Q: The target is a VPS37 C-terminal domain-containing protein from Caenorhabditis: MATQLEAMHMELARMDQELADLEVQLVDAHNDFDEFVGDFIDRGLPIQEGDFPDFLEHVDRIITLKERQNALEDRKAALERRVSDSCLVSPCPRLF

The starting binder is a nanobody, numbered sequentially along its chain: QVQLQESGGGLEQPGGSLRLSCATSGVTFSLNVIGWYRQAPGKQRELVATFVLDDDTLYADFVEGRFTISRDNAKNTVYLQMNGLRPEDTAVYYCHAGTRDRALGKLLEYWGQGTQVTVSS

Here is the predicted structure of the unmutated complex.
């Protein structure tokens, strides 16, 4: 029990580090997108059909990172519930 | 099934106004791209105005503050309010949406059929 609880807390700390890393990557992805759009604005050029693949690649990168962040947050919340349940020292009811 | 239905196009005089609507079904827009593009005869399709991600907006430089994109999430509808219309705004206006398909691991794109906007010279 104590060793398993220690392992769960270590995993929570690892998940927190991964969330911090994802946040850095999200900031970087937003900055890259802003630079891409800013180039068109600075040059007075419209984003046209030939530019759509690059434009959408920037957007897809941001969406992908947000989805990874959300998925990791969900897994973290589930583990936090398991930790909380382990701190209530009593046998779990059996489900039938 | 994702579907986009544009409406609100028509014929206007210079300086006039139109409001375009795009009714959407089958998507969530919290992490998506949704907005308006246009194509004039003989030209490439170009961005007019779009929502990106968390309700950030992007306007083409040629809009010059004349158009406003908006949305009503309860109605799953995106609007383009077009004021100060000019003959050069004459084009087919398309609704465009992008949504991430988790099974395919990529952004899927959807286009409406388009609505004609004509501004007389």
């Amino acid at each position: 029990m104590a060793t398993q609880l220690e392992a769960m807390h270590m995993e929570l700390a690892r998940m927190d580090q991964e969330l911090a890393d994802l946040e850095v990557q999200l900031v970087d992805a937003h900055n890259d997108f802003d630079e891409f759009v800013g180039d068109f604005i600075d040059r007075g050029l419209p984003i046209q059909e030939g530019d759509f693949p690059d434009f959408l690649e920037h957007v897809d990168r941001i969406i992908t990172l947000k989805e990874r962040q959300n998925a990791l947050e969900d897994r973290k919340a589930a583990l936090e519930r398991r930790v909380s349940d382990s701190c209530l020292v009593s046998p779990c009811p059996r489900l039938f | 099934q994702v579907q986009l239905q544009e409406s609100g196009g028509g014929l206007e005089q210079p300086g006039g106004s139109l409001r375009l609507s795009c009714a959407t079904s089958g998507v969530t827009f919290s992490l998506n791209v949704i907005g308006w593009y246009r194509q004039a005869p003989g030209k490439q399709r170009e961005l007019v105005a779009t929502f990106v991600l968390d309700d950030d907006t992007l306007y083409a430089d040629f809009v010059e503050g004349r158009f406003t994109i908006s949305r009503d999430n309860a109605k799953n509808t995106v609007y383009l309010q077009m004021n100060g219309l000019r003959p050069e705004d004459t084009a087919v206006y398309y609704c465009h949406a992008g949504t991430r398909d988790r099974a395919l691991g990529k952004l899927l794109e959807y286009w409406g059929q388009g609505t004609q906007v004509t501004v007389s010279s």

A: All structures and binding effects here are computed rather than measured.

Q: Binder Leu31, in CDR1, has no steady contact with the target. Does L31I reduce affinity?

A: No, predicted affinity seems steady. Isoleucine makes no lasting contact either, and the starting design remains the parent.

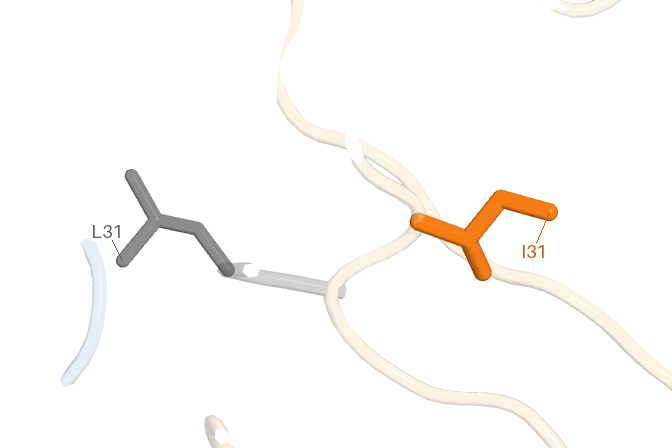
L31I, with no target residue near enough to draw; close-ups show old side chains in gray, new ones in orange and target residues in blue. In every panel, a dashed line is a polar contact in that particular model; some don't hold up in repeat predictions, and the text doesn't count them.

Q: In CDR3, Arg100 forms salt bridges with the target's Asp60 and Glu67, hydrogen-bonds to its Thr64 and rests against its Ile63. Any binding penalty from R100L?

A: Yes, a predicted penalty, so arginine stays. Leucine touches only target Asp60. An uncharged hydrocarbon cannot form salt bridges or hydrogen bonds, which probably explains the loss.

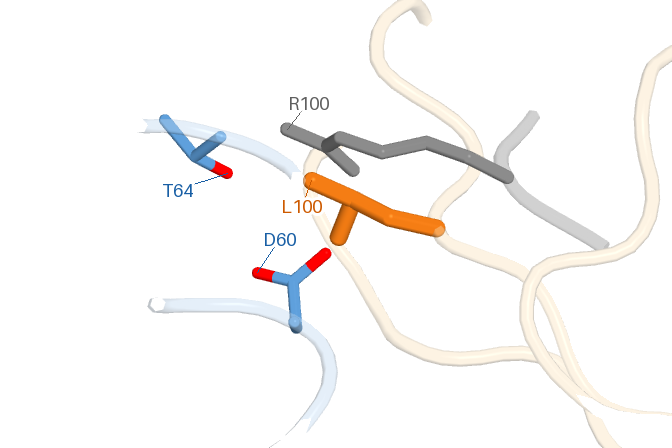
R100L with target Asp60 and Thr64.

Q: Also in CDR3, Lys106 grazes target Asp60, and Glu109 lies against target Leu56. Does K106R/E109D compromise recognition?

A: No, modelled recognition is essentially unaffected, and the parent stands. Both replacements preserve their charges and contacts.

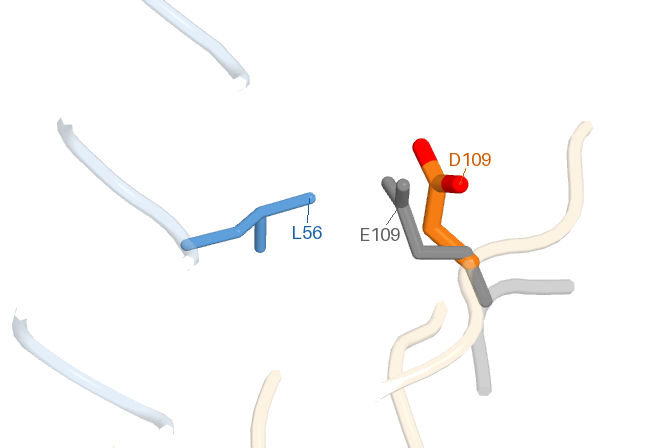
E109D with target Leu56.

Q: Val52 in CDR2 packs against target Phe33 and Val59, while Leu104 in CDR3 has no stable contact. V52T/L104R: keep or toss, binding-wise?

A: Toss; predicted binding worsens sharply. Thr52 holds target Phe33 but loses Val59, and Arg104 finds no partner. Binder Arg45 gains a salt bridge to target Glu49 but leaves target Phe52. This pair alone cannot show which edit is responsible.

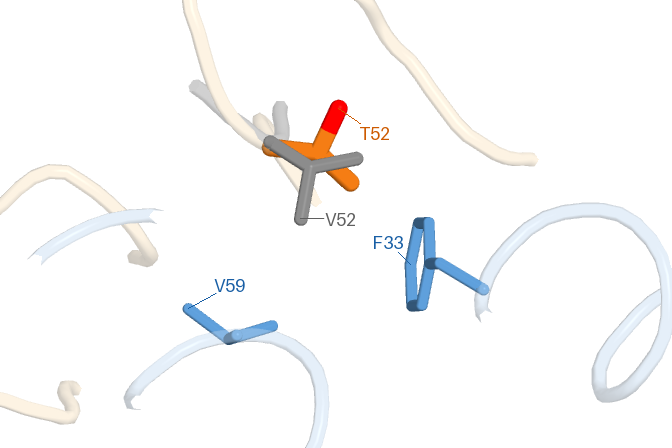
V52T, from V52T/L104R, with target Phe33 and Val59.

Q: Does V52T alone, at that same contact with target Phe33 and Val59, reduce affinity?

A: Yes, predicted affinity decreases, so valine stays. Contact with target Val59 goes again, probably because a hydroxyl suits this hydrophobic patch less than a methyl does. The drop is smaller than before, suggesting that L104R added a cost that its own contacts don't explain.

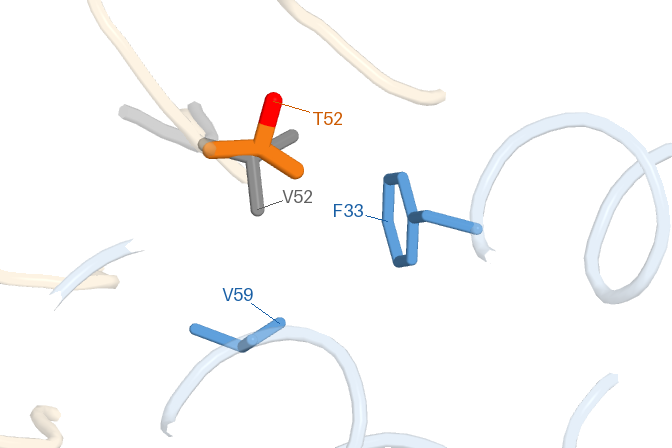
V52T alone with target Phe33 and Val59.

Q: Its CDR2 neighbor Leu53 leans on target Ile62 and Ile63. Any binding penalty from L53N?

A: None is predicted, and no bonus either, so the parent is unchanged. Asparagine gives up both isoleucines and only brushes target Lys66. Leucine's hydrophobic contacts here appear dispensable.

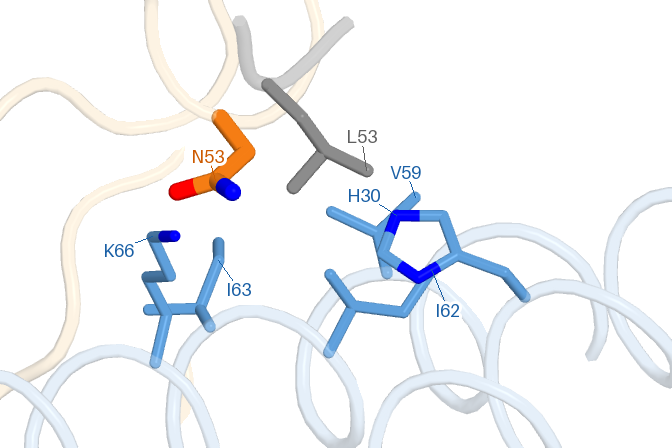
L53N with target His30, Val59, Ile62, Ile63 and Lys66.

Q: Leu107 in CDR3 sits against target Leu56 and Asp60. Does L107K compromise recognition?

A: Yes, modelled recognition is compromised, and the edit is dropped. Lysine trades both contacts for a salt bridge with target Glu57, while binder Arg100 loses its bridge to target Glu67. The new ion pair apparently cannot repay the lost packing and the disturbance elsewhere.

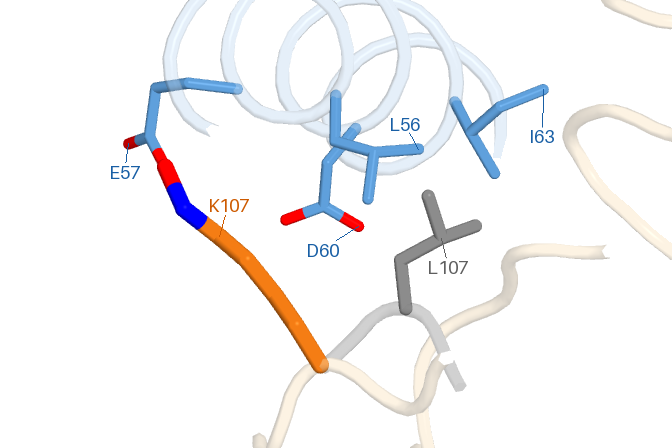
L107K with target Leu56, Glu57, Asp60 and Ile63.

Q: Asn32 in CDR1 just reaches target Ile63, and Leu58 in CDR2 contacts target Val37 and Phe55. N32S/L58I: keep or toss?

A: Keep; predicted binding improves, making this the parent. Ser32 still only skims target Ile63, while Ile58 adds target Phe33 to leucine's partners. Binder Leu31 now meets target Glu67 and binder Leu47 meets target Phe55, though binder Val52 loses target Val59. Isoleucine's branching may fit the hydrophobic patch better, but neither edit can be credited alone.

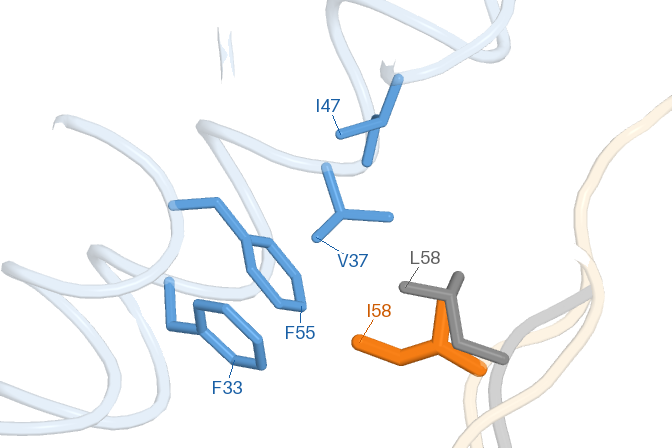
L58I with target Phe33, Val37, Ile47 and Phe55.

Q: Val33 in CDR1 touches target Val59. Does V33I reduce affinity?

A: No, predicted affinity increases, and this becomes the parent. Isoleucine keeps target Val59 and also reaches Phe55 and Leu56. Its extra carbon likely fills space over this nonpolar stretch of helix.

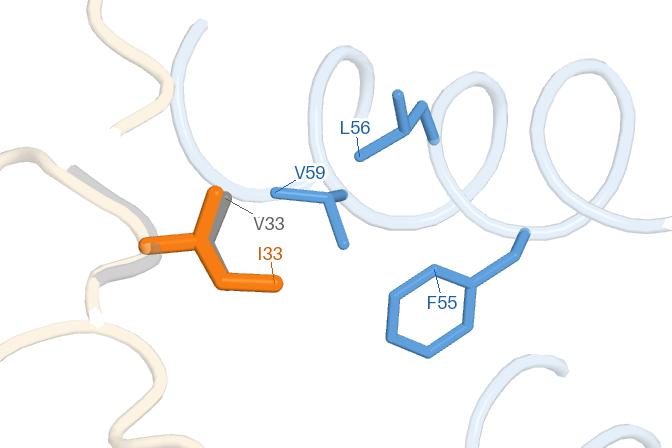
V33I with target Phe55, Leu56 and Val59.

Q: Binder Ile33 now covers those three residues, and Ile58 covers target Phe33, Val37 and Phe55. Any binding penalty from I33N/I58L?

A: Yes, the model predicts a penalty, so both isoleucines stay. Asn33 retains only target Val59, whereas Leu58 keeps all three partners. A polar amide on a hydrophobic surface is the likelier cause, though the edits are not separated.

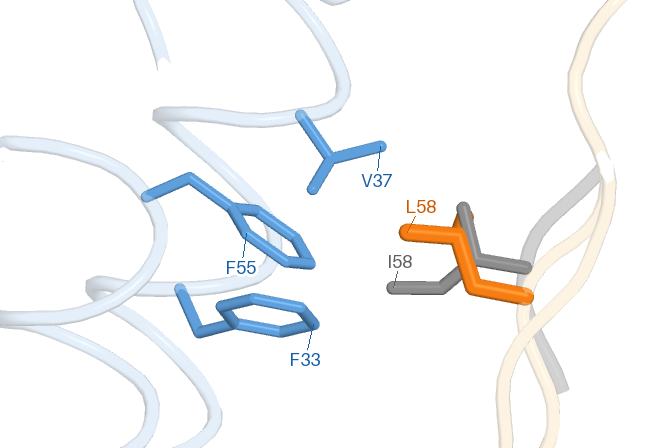
I58L with target Phe33, Val37 and Phe55.

Q: In this parent, Lys106 has no persistent target contact. Does K106R by itself compromise recognition?

A: No, predicted recognition is about the same, and lysine stays. Arginine also fails to engage the target, so the choice between them seems to matter little.

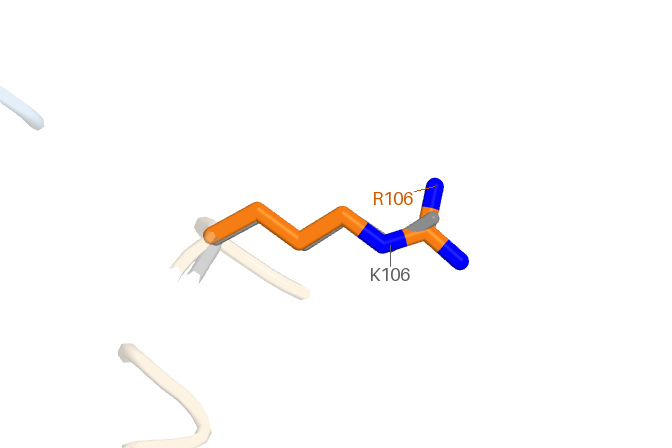
K106R, with no target residue near enough to draw.

Q: Asp56 in CDR2 grazes target His30, while Arg100 engages target Asp60, Ile63, Thr64 and Glu67. D56S/R100K: keep or toss?

A: Either. Predicted binding hardly moves, and the parent is retained. Ser56 makes no steady contact. Lys100 keeps the salt bridge to target Asp60 and the hydrogen bond to Thr64, while binder Arg102 takes over the bridge to target Glu67. Given leucine's result, positive charge and hydrogen bonding probably matter more at position 100 than arginine's exact shape.

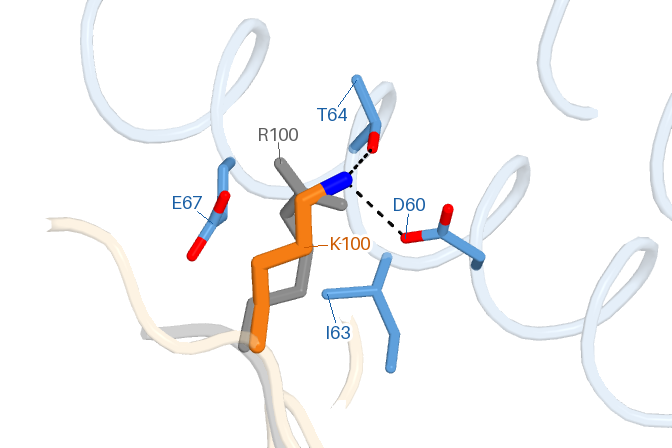
R100K with target Asp60, Ile63, Thr64 and Glu67.

Q: Thr50 in CDR2 lightly touches target Phe55. Does T50Y reduce affinity?

A: Yes, predicted affinity falls steeply, so threonine stays. Tyrosine makes no stable contact, and the binder's framework residues Glu46 and Phe62 lose target Gln48 and Pro46, respectively. The ring may be too bulky, shifting the nanobody's position.

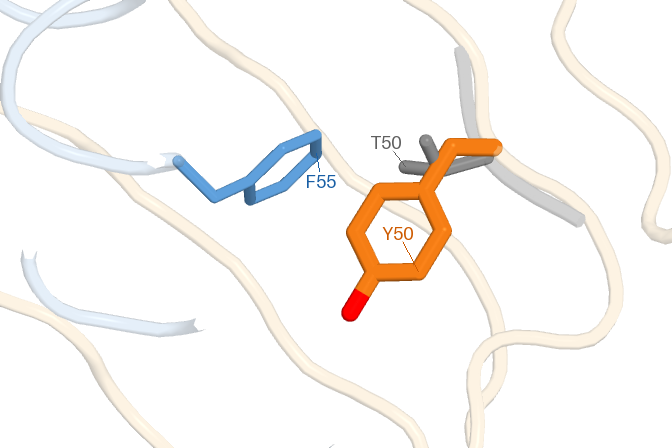
T50Y with target Phe55.

Q: Binder Val52 currently rests on target Phe33. Any binding penalty from V52L?

A: Yes, a large predicted one, and valine stays. Leucine still touches target Phe33, but binder Leu31, Arg45 and Glu46 each lose a contact. Since polar threonine and larger leucine both fare worse, the site seems to need something both small and nonpolar.

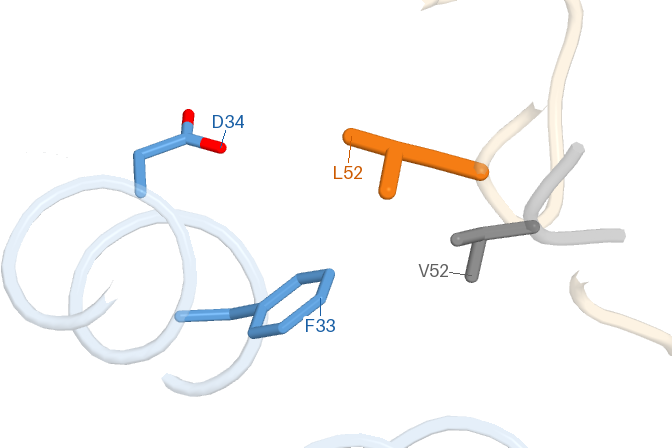
V52L with target Phe33 and Asp34.

Q: Binder Leu31 now lies against target Lys66 and Glu67. Does L31I compromise recognition in this parent?

A: Yes, modelled recognition suffers, so leucine stays. Isoleucine loses both contacts, and binder Ile33 slips off target Val59. The same edit was neutral when Leu31 had no steady partner, so leucine's shape probably matters only once it reaches the target.

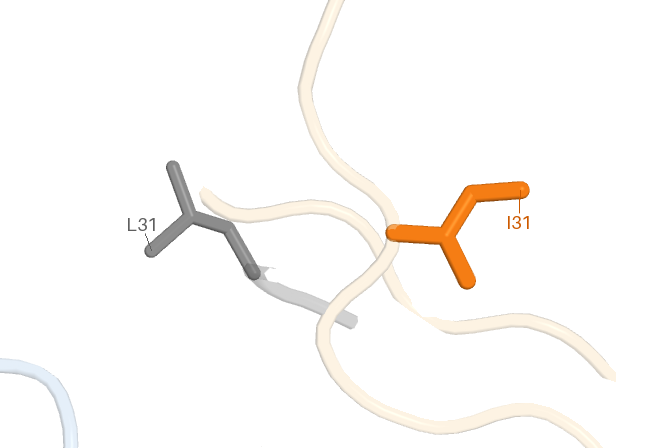
L31I in this parent, with no target residue near enough to draw.

Q: Binder Leu53 contacts target Ile62, Ile63 and Lys66. L53T: keep or toss?

A: Keep; predicted binding improves, and this becomes the parent. Threonine touches only target Lys66, but binder Val52 regains target Val59 and binder Asp55 gains a hydrogen bond to target His30. Binder Ile58 does lose target Phe55. A compact, branched residue may let CDR2 settle better; polarity alone seems insufficient, since asparagine gave no gain in the earlier parent.

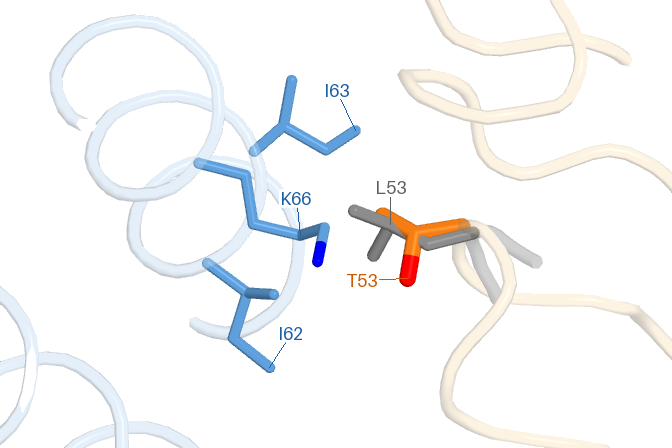
L53T with target Ile62, Ile63 and Lys66.

Q: Which design is best overall?

A: The one carrying N32S/V33I/L53T/L58I, predicted to bind far better than the start: QVQLQESGGGLEQPGGSLRLSCATSGVTFSLSIIGWYRQAPGKQRELVATFVTDDDTIYADFVEGRFTISRDNAKNTVYLQMNGLRPEDTAVYYCHAGTRDRALGKLLEYWGQGTQVTVSS

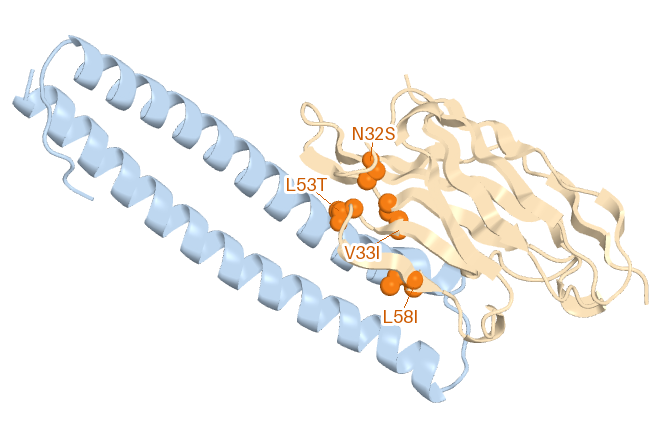
The whole final complex, with the target pale blue, the binder pale orange and side chains that differ from the start as orange spheres.

Q: What does this target want from a binder?

A: The predictions favor closely fitted aliphatic side chains on the target's hydrophobic helical surface of Phe33, Val37, Phe55, Leu56 and Val59. On the binder, that means isoleucine at 33, valine at 52 and leucine at 107, with isoleucine at 58 supported only as part of a pair.

They also favor a positive hydrogen-bond donor at binder position 100, facing target Asp60, Thr64 and Glu67. Near target Lys66, the binder does best with leucine at 31 and threonine at 53.

The framework contributes contacts too, though no edit tests them: binder residues 44 to 47 run along target Pro46 to Gly50, and binder Tyr37 and Trp111 meet target Phe52.

The predictions argue against extra bulk at binder positions 50 and 52, polar or charged replacements at 52, 107 and probably 33, and removing the charge at 100. Conservative swaps at 106 and 109 appear to offer nothing.